User: The target is bacterial large ribosomal subunit protein uL18: MLNKKSQSHKRKKLRIRKKVEGTAERPRMAIHKSNRYVYVQFVDDLNGRVLLSVSSSSLKLKHSANIKAAASLGAAAGEKALASGIKQVVFDRGGYIYHGKVRAFADSCRKAGLKF

The starting design is a 75-residue minibinder: SEEEEARLFREAAIEVMARRFGESREEIRSTIKFRFKSAEEAYRYFEENFPEGSPEVRKFYRDVFDLFEERLRRQ

Backbone model:
Amino acid sequence: MLNKKSQSHKRKKLRIRKKVEGTAERPRMAIHKSNRYVYVQFVDDLNGRVLLSVSSSSLKLKHSANIKAAASLGAAAGEKALASGIKQVVFDRGGYIYHGKVRAFADSCRKAGLKF
Amino acid sequence: SEEEEARLFREAAIEVMARRFGESREEIRSTIKFRFKSAEEAYRYFEENFPEGSPEVRKFYRDVFDLFEERLRRQ
């Protein structure tokens, strides 16, 4: 059975060898969920900047946290990203399972033309 | 100047985006950093990536270019 020392070493190795996950050319697309909203940020980790953020609350939906809201968020985020000069991303699911809302969001982003 | 031209382009982009999504210009400014440093960079990006792209994104860029060029002529 792996112990804490082995897991700590793996995390340290990843940090030592880490690449900046998001860049201006390929931002990290991070999805976040709260009780009332789903939102997404496009992060340039190299420069410590958020390049784009979109919240389901700004989309004026009847329900801002369901699967339909996630799909609407993905469509809007994909369009805004492409319009602002972002064509490719690294998708950061934030530990969420690729299912339901996360999948609907990602599918809509891809349909808008965003590559990941 | 190049700086003024870039500013006019970004303002046109903000205006068109605000209209498309029914959002205020302030909301667009606070949530989107348009990455293009010049109108020429944006034209090249459009030509390279959206000859067959989403109708919505294509319309966005055409609307921005039209508005930008109109405002540039008035200077």

Where does it sit?

Reply: Mainly against the target helix running through Ala76, Glu79, Lys80, Leu82, Ala83 and Ser84, and the loop after it. Binder Thr31 and Lys33 also pair, backbone to backbone, with target strand residues Ser53 and Leu51. All structures and outcomes here are computed predictions, not measurements. Each trial is compared with the parent, the best design so far.

User: What's the verdict on leucine in place of the binder's Glu27, with methionine in place of Arg35?

Reply: Unfavourable, with much weaker predicted binding and no reliable placement. In the parent, Arg35 hydrogen-bonds to the backbone of target Ala24 and Gly85, while Glu27 only grazes target Ser58. Methionine's side chain cannot donate such bonds, a plausible cost, though either edit could be responsible.

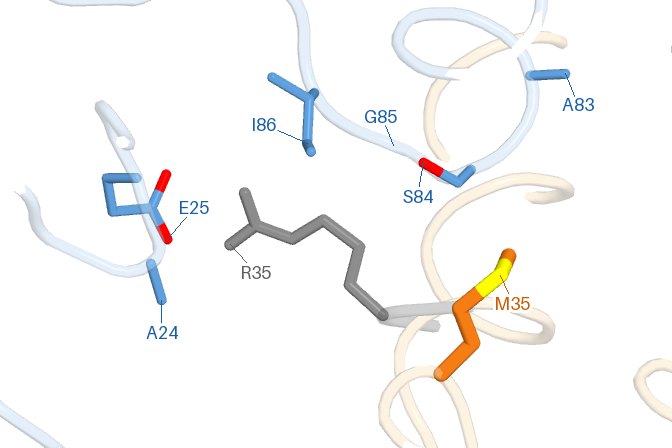
Methionine (orange) in place of Arg35 (gray), overlaid on the parent's pose, with target Ala24, Ser84 and Gly85 (blue). These views use one predicted model apiece and draw its polar contacts as dashes; a bond that most other predictions lack is treated as absent in the text.

User: Are isoleucine in place of Phe21 and arginine in place of Glu23 bad news?

Reply: Yes, predicted binding suffers badly, and no convincing complex emerges. Phe21 rests against target Ala76, Glu79 and Lys80, and Glu23 forms a salt bridge with that lysine. Arginine probably turns attraction into repulsion, but the ring disappears too.

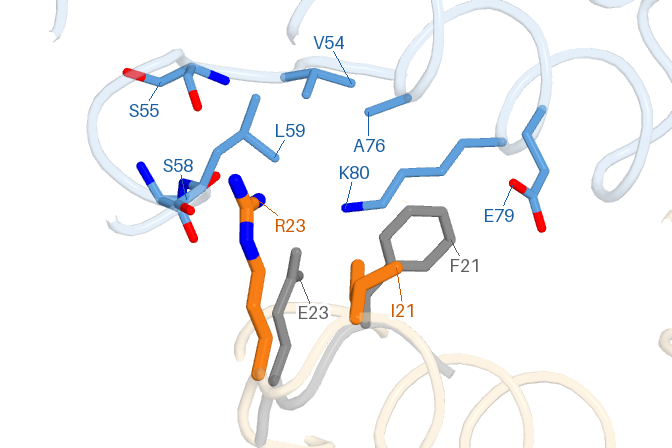
Isoleucine and arginine in place of Phe21 and Glu23, on the parent's pose, with target Ala76, Glu79 and Lys80.

User: Briefly: asparagine in place of Thr31, phenylalanine in place of Tyr45, and binding?

Reply: No appreciable predicted effect, so the parent stays. Asparagine keeps the backbone bond to target Ser53. Phenylalanine trades a hydrogen bond to target Leu82's backbone for packing against that residue, suggesting the hydroxyl is dispensable.

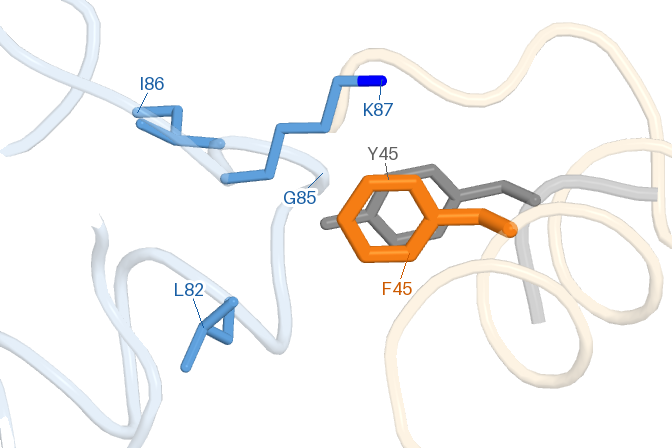
Phenylalanine in place of Tyr45, with target Leu82, Gly85 and Lys87.

User: Tyrosine in place of Phe34 and leucine in place of Phe60: good idea or bad?

Reply: Neither, really. Modelled binding holds steady, and the edits aren't kept. Tyrosine still lies against target Ser84. Leucine only brushes target Ala83, which Phe60 covers, and binder Met17 leaves target Lys80, while binder Tyr61 picks up target Leu82.

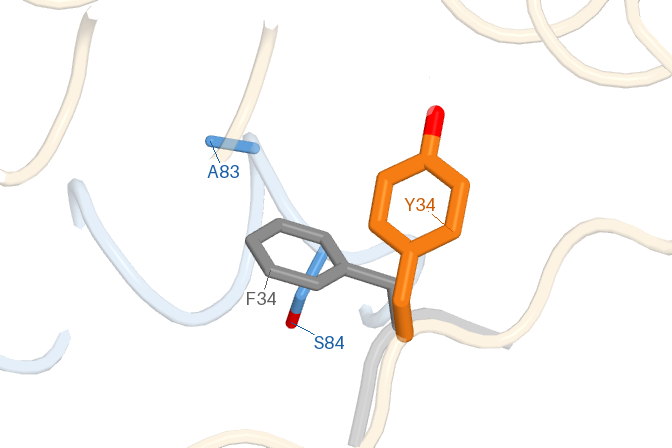
Tyrosine in place of Phe34, with target Ala83 and Ser84.

User: Is glutamine in place of Arg20, with aspartate in place of Glu56, harmful or helpful?

Reply: Very harmful, the prediction suggests, leaving the binder's position uncertain. Both original residues meet target Glu79, Arg20 through a salt bridge. Losing that charge pairing may matter, though the shorter aspartate could contribute.

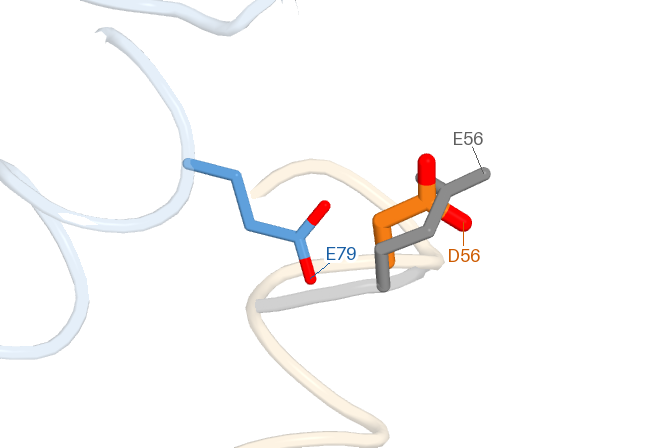
Aspartate in place of Glu56, on the parent's pose, with target Glu79.

User: What's the verdict on aspartate in place of Ile28 and methionine in place of Tyr45?

Reply: Unfavourable, with far weaker expected binding and no dependable pose. Ile28 hardly reaches target Lys80, whereas Tyr45 lies against target Gly85 and Lys87. Removing the ring may cost packing, or aspartate may unsettle the binder's second helix.

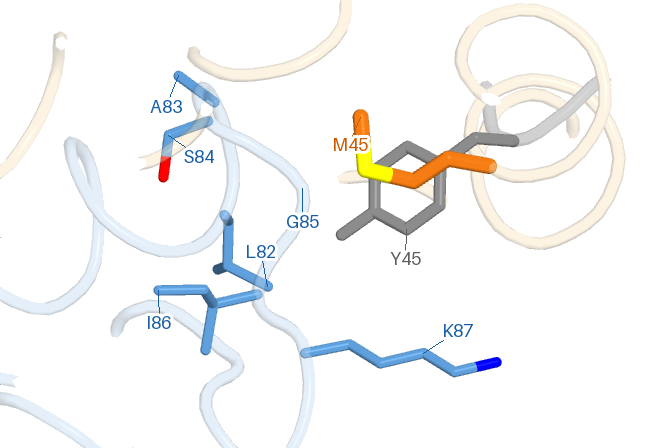
Methionine in place of Tyr45, on the parent's pose, with target Leu82, Gly85 and Lys87.

User: Real talk, are histidine in place of Phe34 and arginine in place of Phe36 bad news?

Reply: Yes, computed binding suffers severely, with no clear docking. The two phenylalanines together cover target Ser84 and Gly85. Such small residues leave backbone accessible, which may suit nonpolar rings better than these polar replacements.

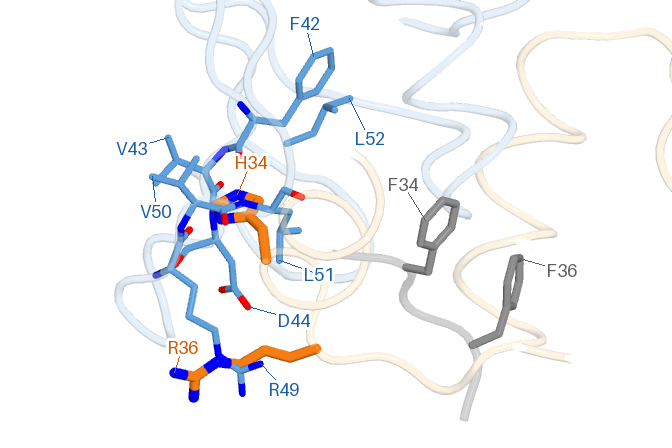
Histidine and arginine in place of Phe34 and Phe36, on the parent's pose, with target Arg49, Val50 and Leu51.

User: Briefly: tyrosine in place of Arg35, glutamine in place of Phe50, and binding?

Reply: They greatly impair it in the prediction, and the placement becomes unreliable. Tyrosine is unlikely to reproduce arginine's bonds to the target backbone, and glutamine removes a hydrophobic partner for target Leu82. Their effects can't be separated.

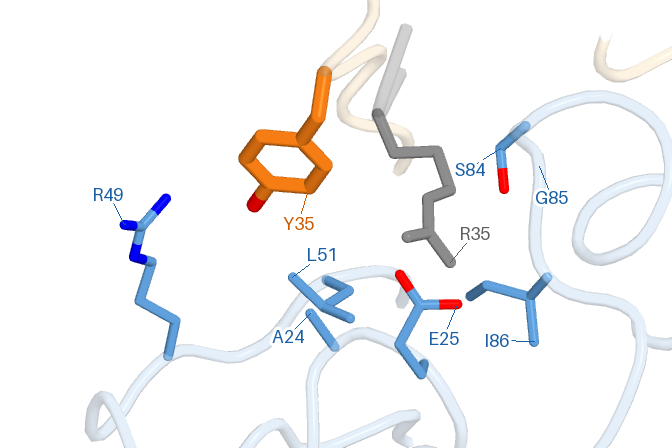
Tyrosine in place of Arg35, on the parent's pose, with target Ala24, Glu25 and Gly85.

User: Glutamate in place of Thr31: good idea or bad?

Reply: Bad idea; predicted binding drops. Glutamate keeps the backbone bond to target Ser53 and adds a salt bridge to target Lys80, so the contacts don't explain the decline.

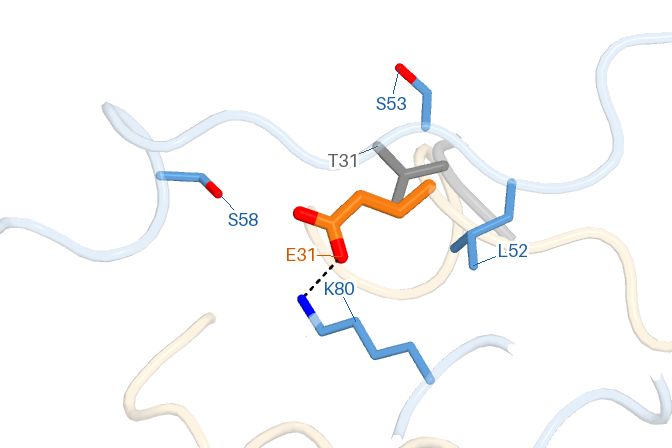
Glutamate in place of Thr31, with target Ser53 and Lys80.

User: Is tyrosine in place of Phe21 harmful or helpful?

Reply: Very harmful, as modelled. Tyrosine hydrogen-bonds to target Glu79 and reaches target Leu59, but other contacts shift: binder Ile32 swaps target Lys80 for Ser84, and binder Val57 leaves target Glu79 and Leu82 for Ala112. Accommodating the hydroxyl may disturb the wider fit.

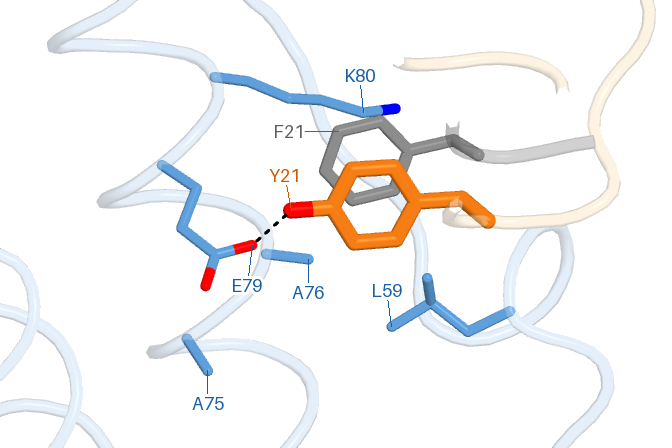
Tyrosine in place of Phe21, with target Leu59, Ala76, Glu79 and Lys80.

User: What's the verdict on lysine in place of Phe34?

Reply: Unfavourable, with much weaker predicted binding and no trustworthy pose. A flexible, charged chain presumably cannot replace the ring against target Ser84.

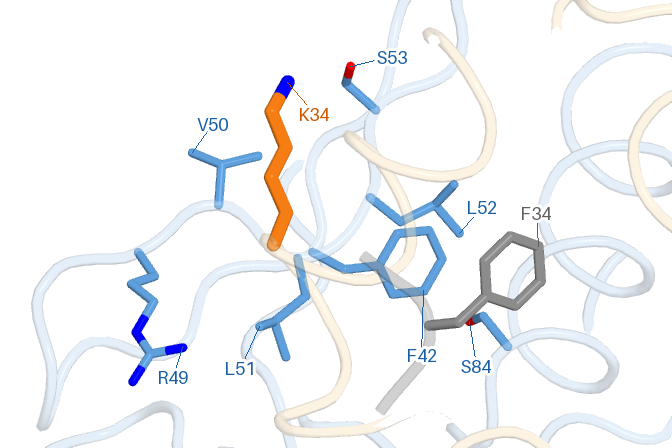
Lysine in place of Phe34, on the parent's pose, with target Leu51, Leu52 and Ser84.

User: Are glutamine in place of Phe21 and phenylalanine in place of Tyr61 bad news?

Reply: No, the prediction is neutral, and the parent stays. Glutamine retains only target Lys80 from Phe21's contacts. Phenylalanine still touches target Ala83 but loses the bonds to the target backbone at Leu82 and Ala83. One edit could be offsetting the other.

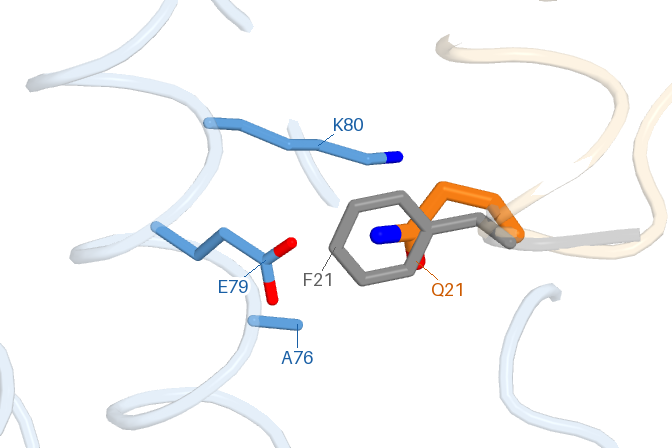
Glutamine in place of Phe21, with target Ala76, Glu79 and Lys80.

User: Briefly: methionine in place of Phe21, leucine in place of Phe34, and binding?

Reply: They sharply impair modelled binding, leaving no credible arrangement. Both replace rings that lie on the target helix with other nonpolar groups, so hydrophobicity alone seems insufficient at one position or both.

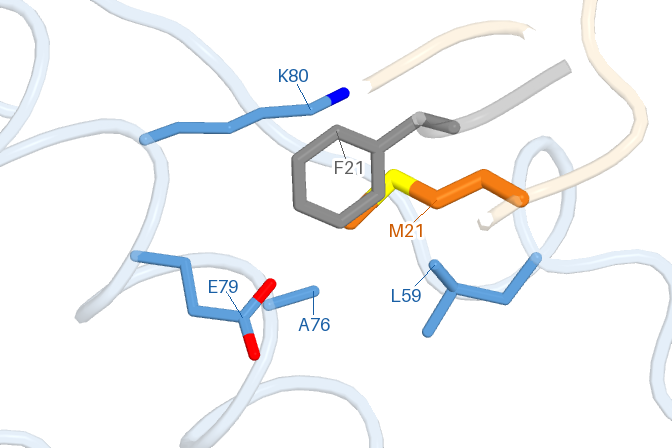
Methionine in place of Phe21, with target Ala76, Glu79 and Lys80.

User: Isoleucine in place of Phe34: good idea or bad?

Reply: Bad idea; expected binding drops. Isoleucine scarcely reaches target Ser84, and binder Met17 loses target Lys80. The branched chain probably lacks the reach and flat face that phenylalanine and tyrosine share.

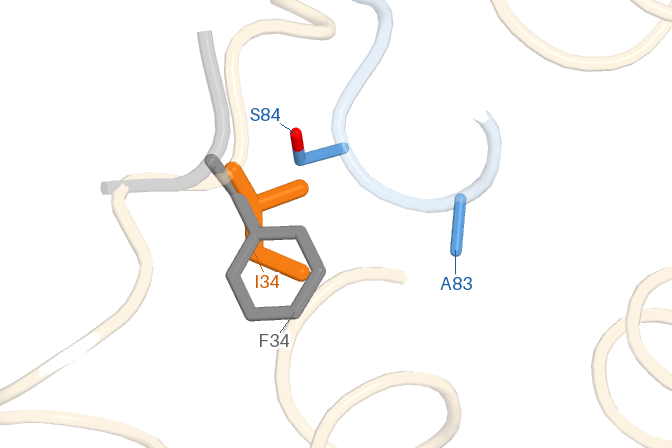
Isoleucine in place of Phe34, with target Ala83 and Ser84.

User: Is threonine in place of Ile32 harmful or helpful?

Reply: Helpful, by the prediction, and this becomes the parent. Threonine stays against target Leu52 but releases target Lys80. Binder Glu52 gains a salt bridge to target Lys115, while binder Arg35 loses its bond to target Ala24. The smaller side chain may let the binder settle differently.

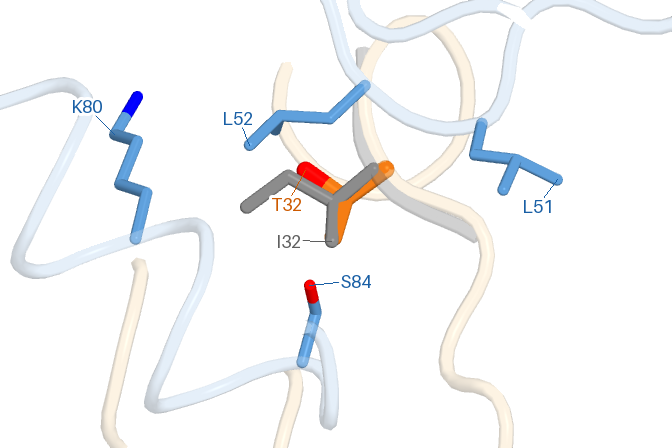
Threonine in place of Ile32, with target Leu52 and Lys80.

User: What's the verdict on phenylalanine in place of both Tyr45 and Tyr61?

Reply: Favourable: predicted binding improves, and both join Thr32 in the parent. Each ring keeps its packing and adds target Leu82, while binder Phe34 gains target Ala83. Tyr61's hydrogen bonds to the target backbone disappear, so nonpolar contact seems worth more here, though neither edit can take sole credit.

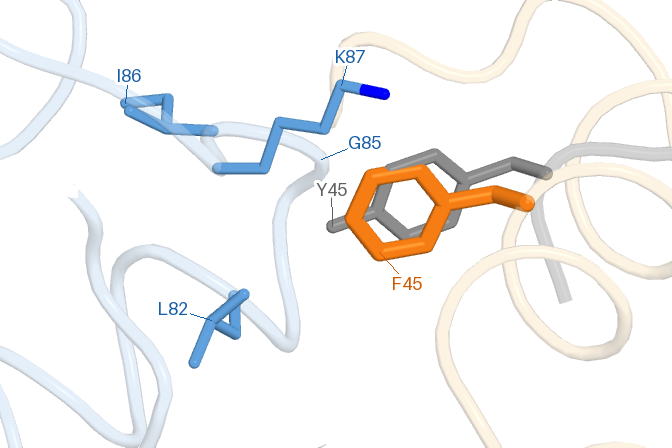
Phenylalanine in place of Tyr45, with target Leu82, Gly85 and Lys87.

User: Is proline in place of Phe36 bad news?

Reply: Yes, computed binding suffers heavily, with no reliable fit. Proline removes the ring covering target Ser84 and Gly85, and may distort the loop where binder Arg35 pairs with the target backbone.

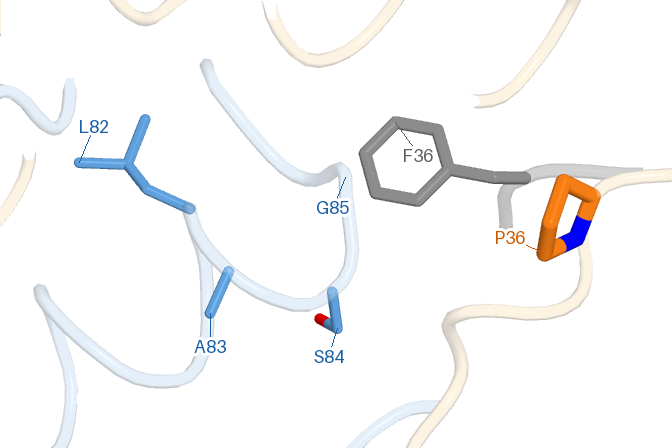
Proline in place of Phe36, on the parent's pose, with target Ser84 and Gly85.

User: Briefly: tyrosine in place of Glu23 and binding?

Reply: It greatly impairs predicted binding, and the pose becomes uncertain. Bulky, neutral tyrosine cannot keep the salt bridge with target Lys80, suggesting that this charge pair helps anchor the binder.

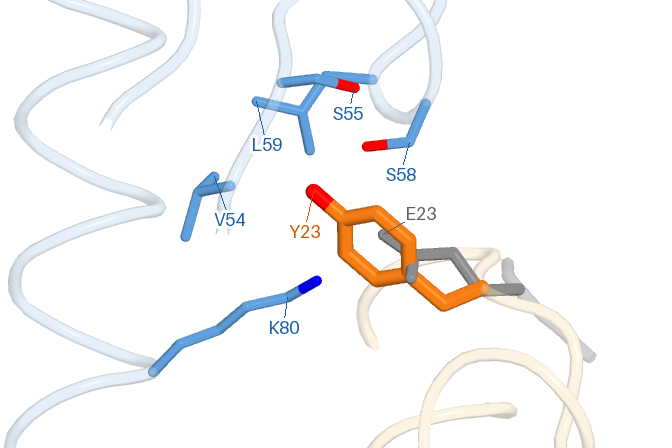
Tyrosine in place of Glu23, on the parent's pose, with target Ser58 and Lys80.

User: Which design comes out best?

Reply: The one with threonine in place of Ile32 and phenylalanine in place of Tyr45 and Tyr61: SEEEEARLFREAAIEVMARRFGESREEIRSTTKFRFKSAEEAYRFFEENFPEGSPEVRKFFRDVFDLFEERLRRQ

It is predicted to bind far better than the start, with a confidently modelled interface. There, binder Arg35 again bonds to target Ala24 and also forms a salt bridge with target Glu25, while binder Ser54 pairs with the backbone of target Ala112.

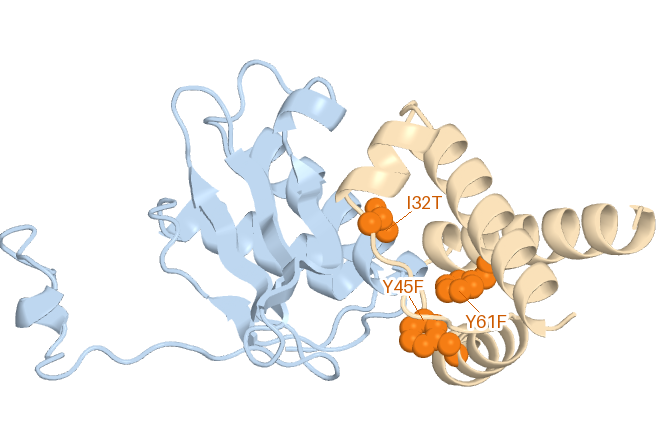
The final complex, with the target pale blue, the binder pale orange and side chains that differ from the start as orange spheres.

User: So what does this target want from a binder?

Reply: The predictions favour nonpolar rings over target Leu82 to Gly85: phenylalanine at binder positions 34, 36, 45 and 61, with tyrosine apparently tolerated at 34. Around them, they favour Glu23 facing target Lys80 and, on evidence from paired edits, Arg20 facing target Glu79 and Arg35 reaching the target backbone. Along the target strand, they favour backbone pairing from binder positions 31 and 33, with a small threonine between.

They disfavour tyrosine at 21 or 23, glutamate at 31, lysine or isoleucine at 34, and proline at 36. Phenylalanine remains the best-supported choice at 21, although glutamine is tolerated in one pairing. An extra hydrogen bond or salt bridge alone is no assurance of better predicted binding.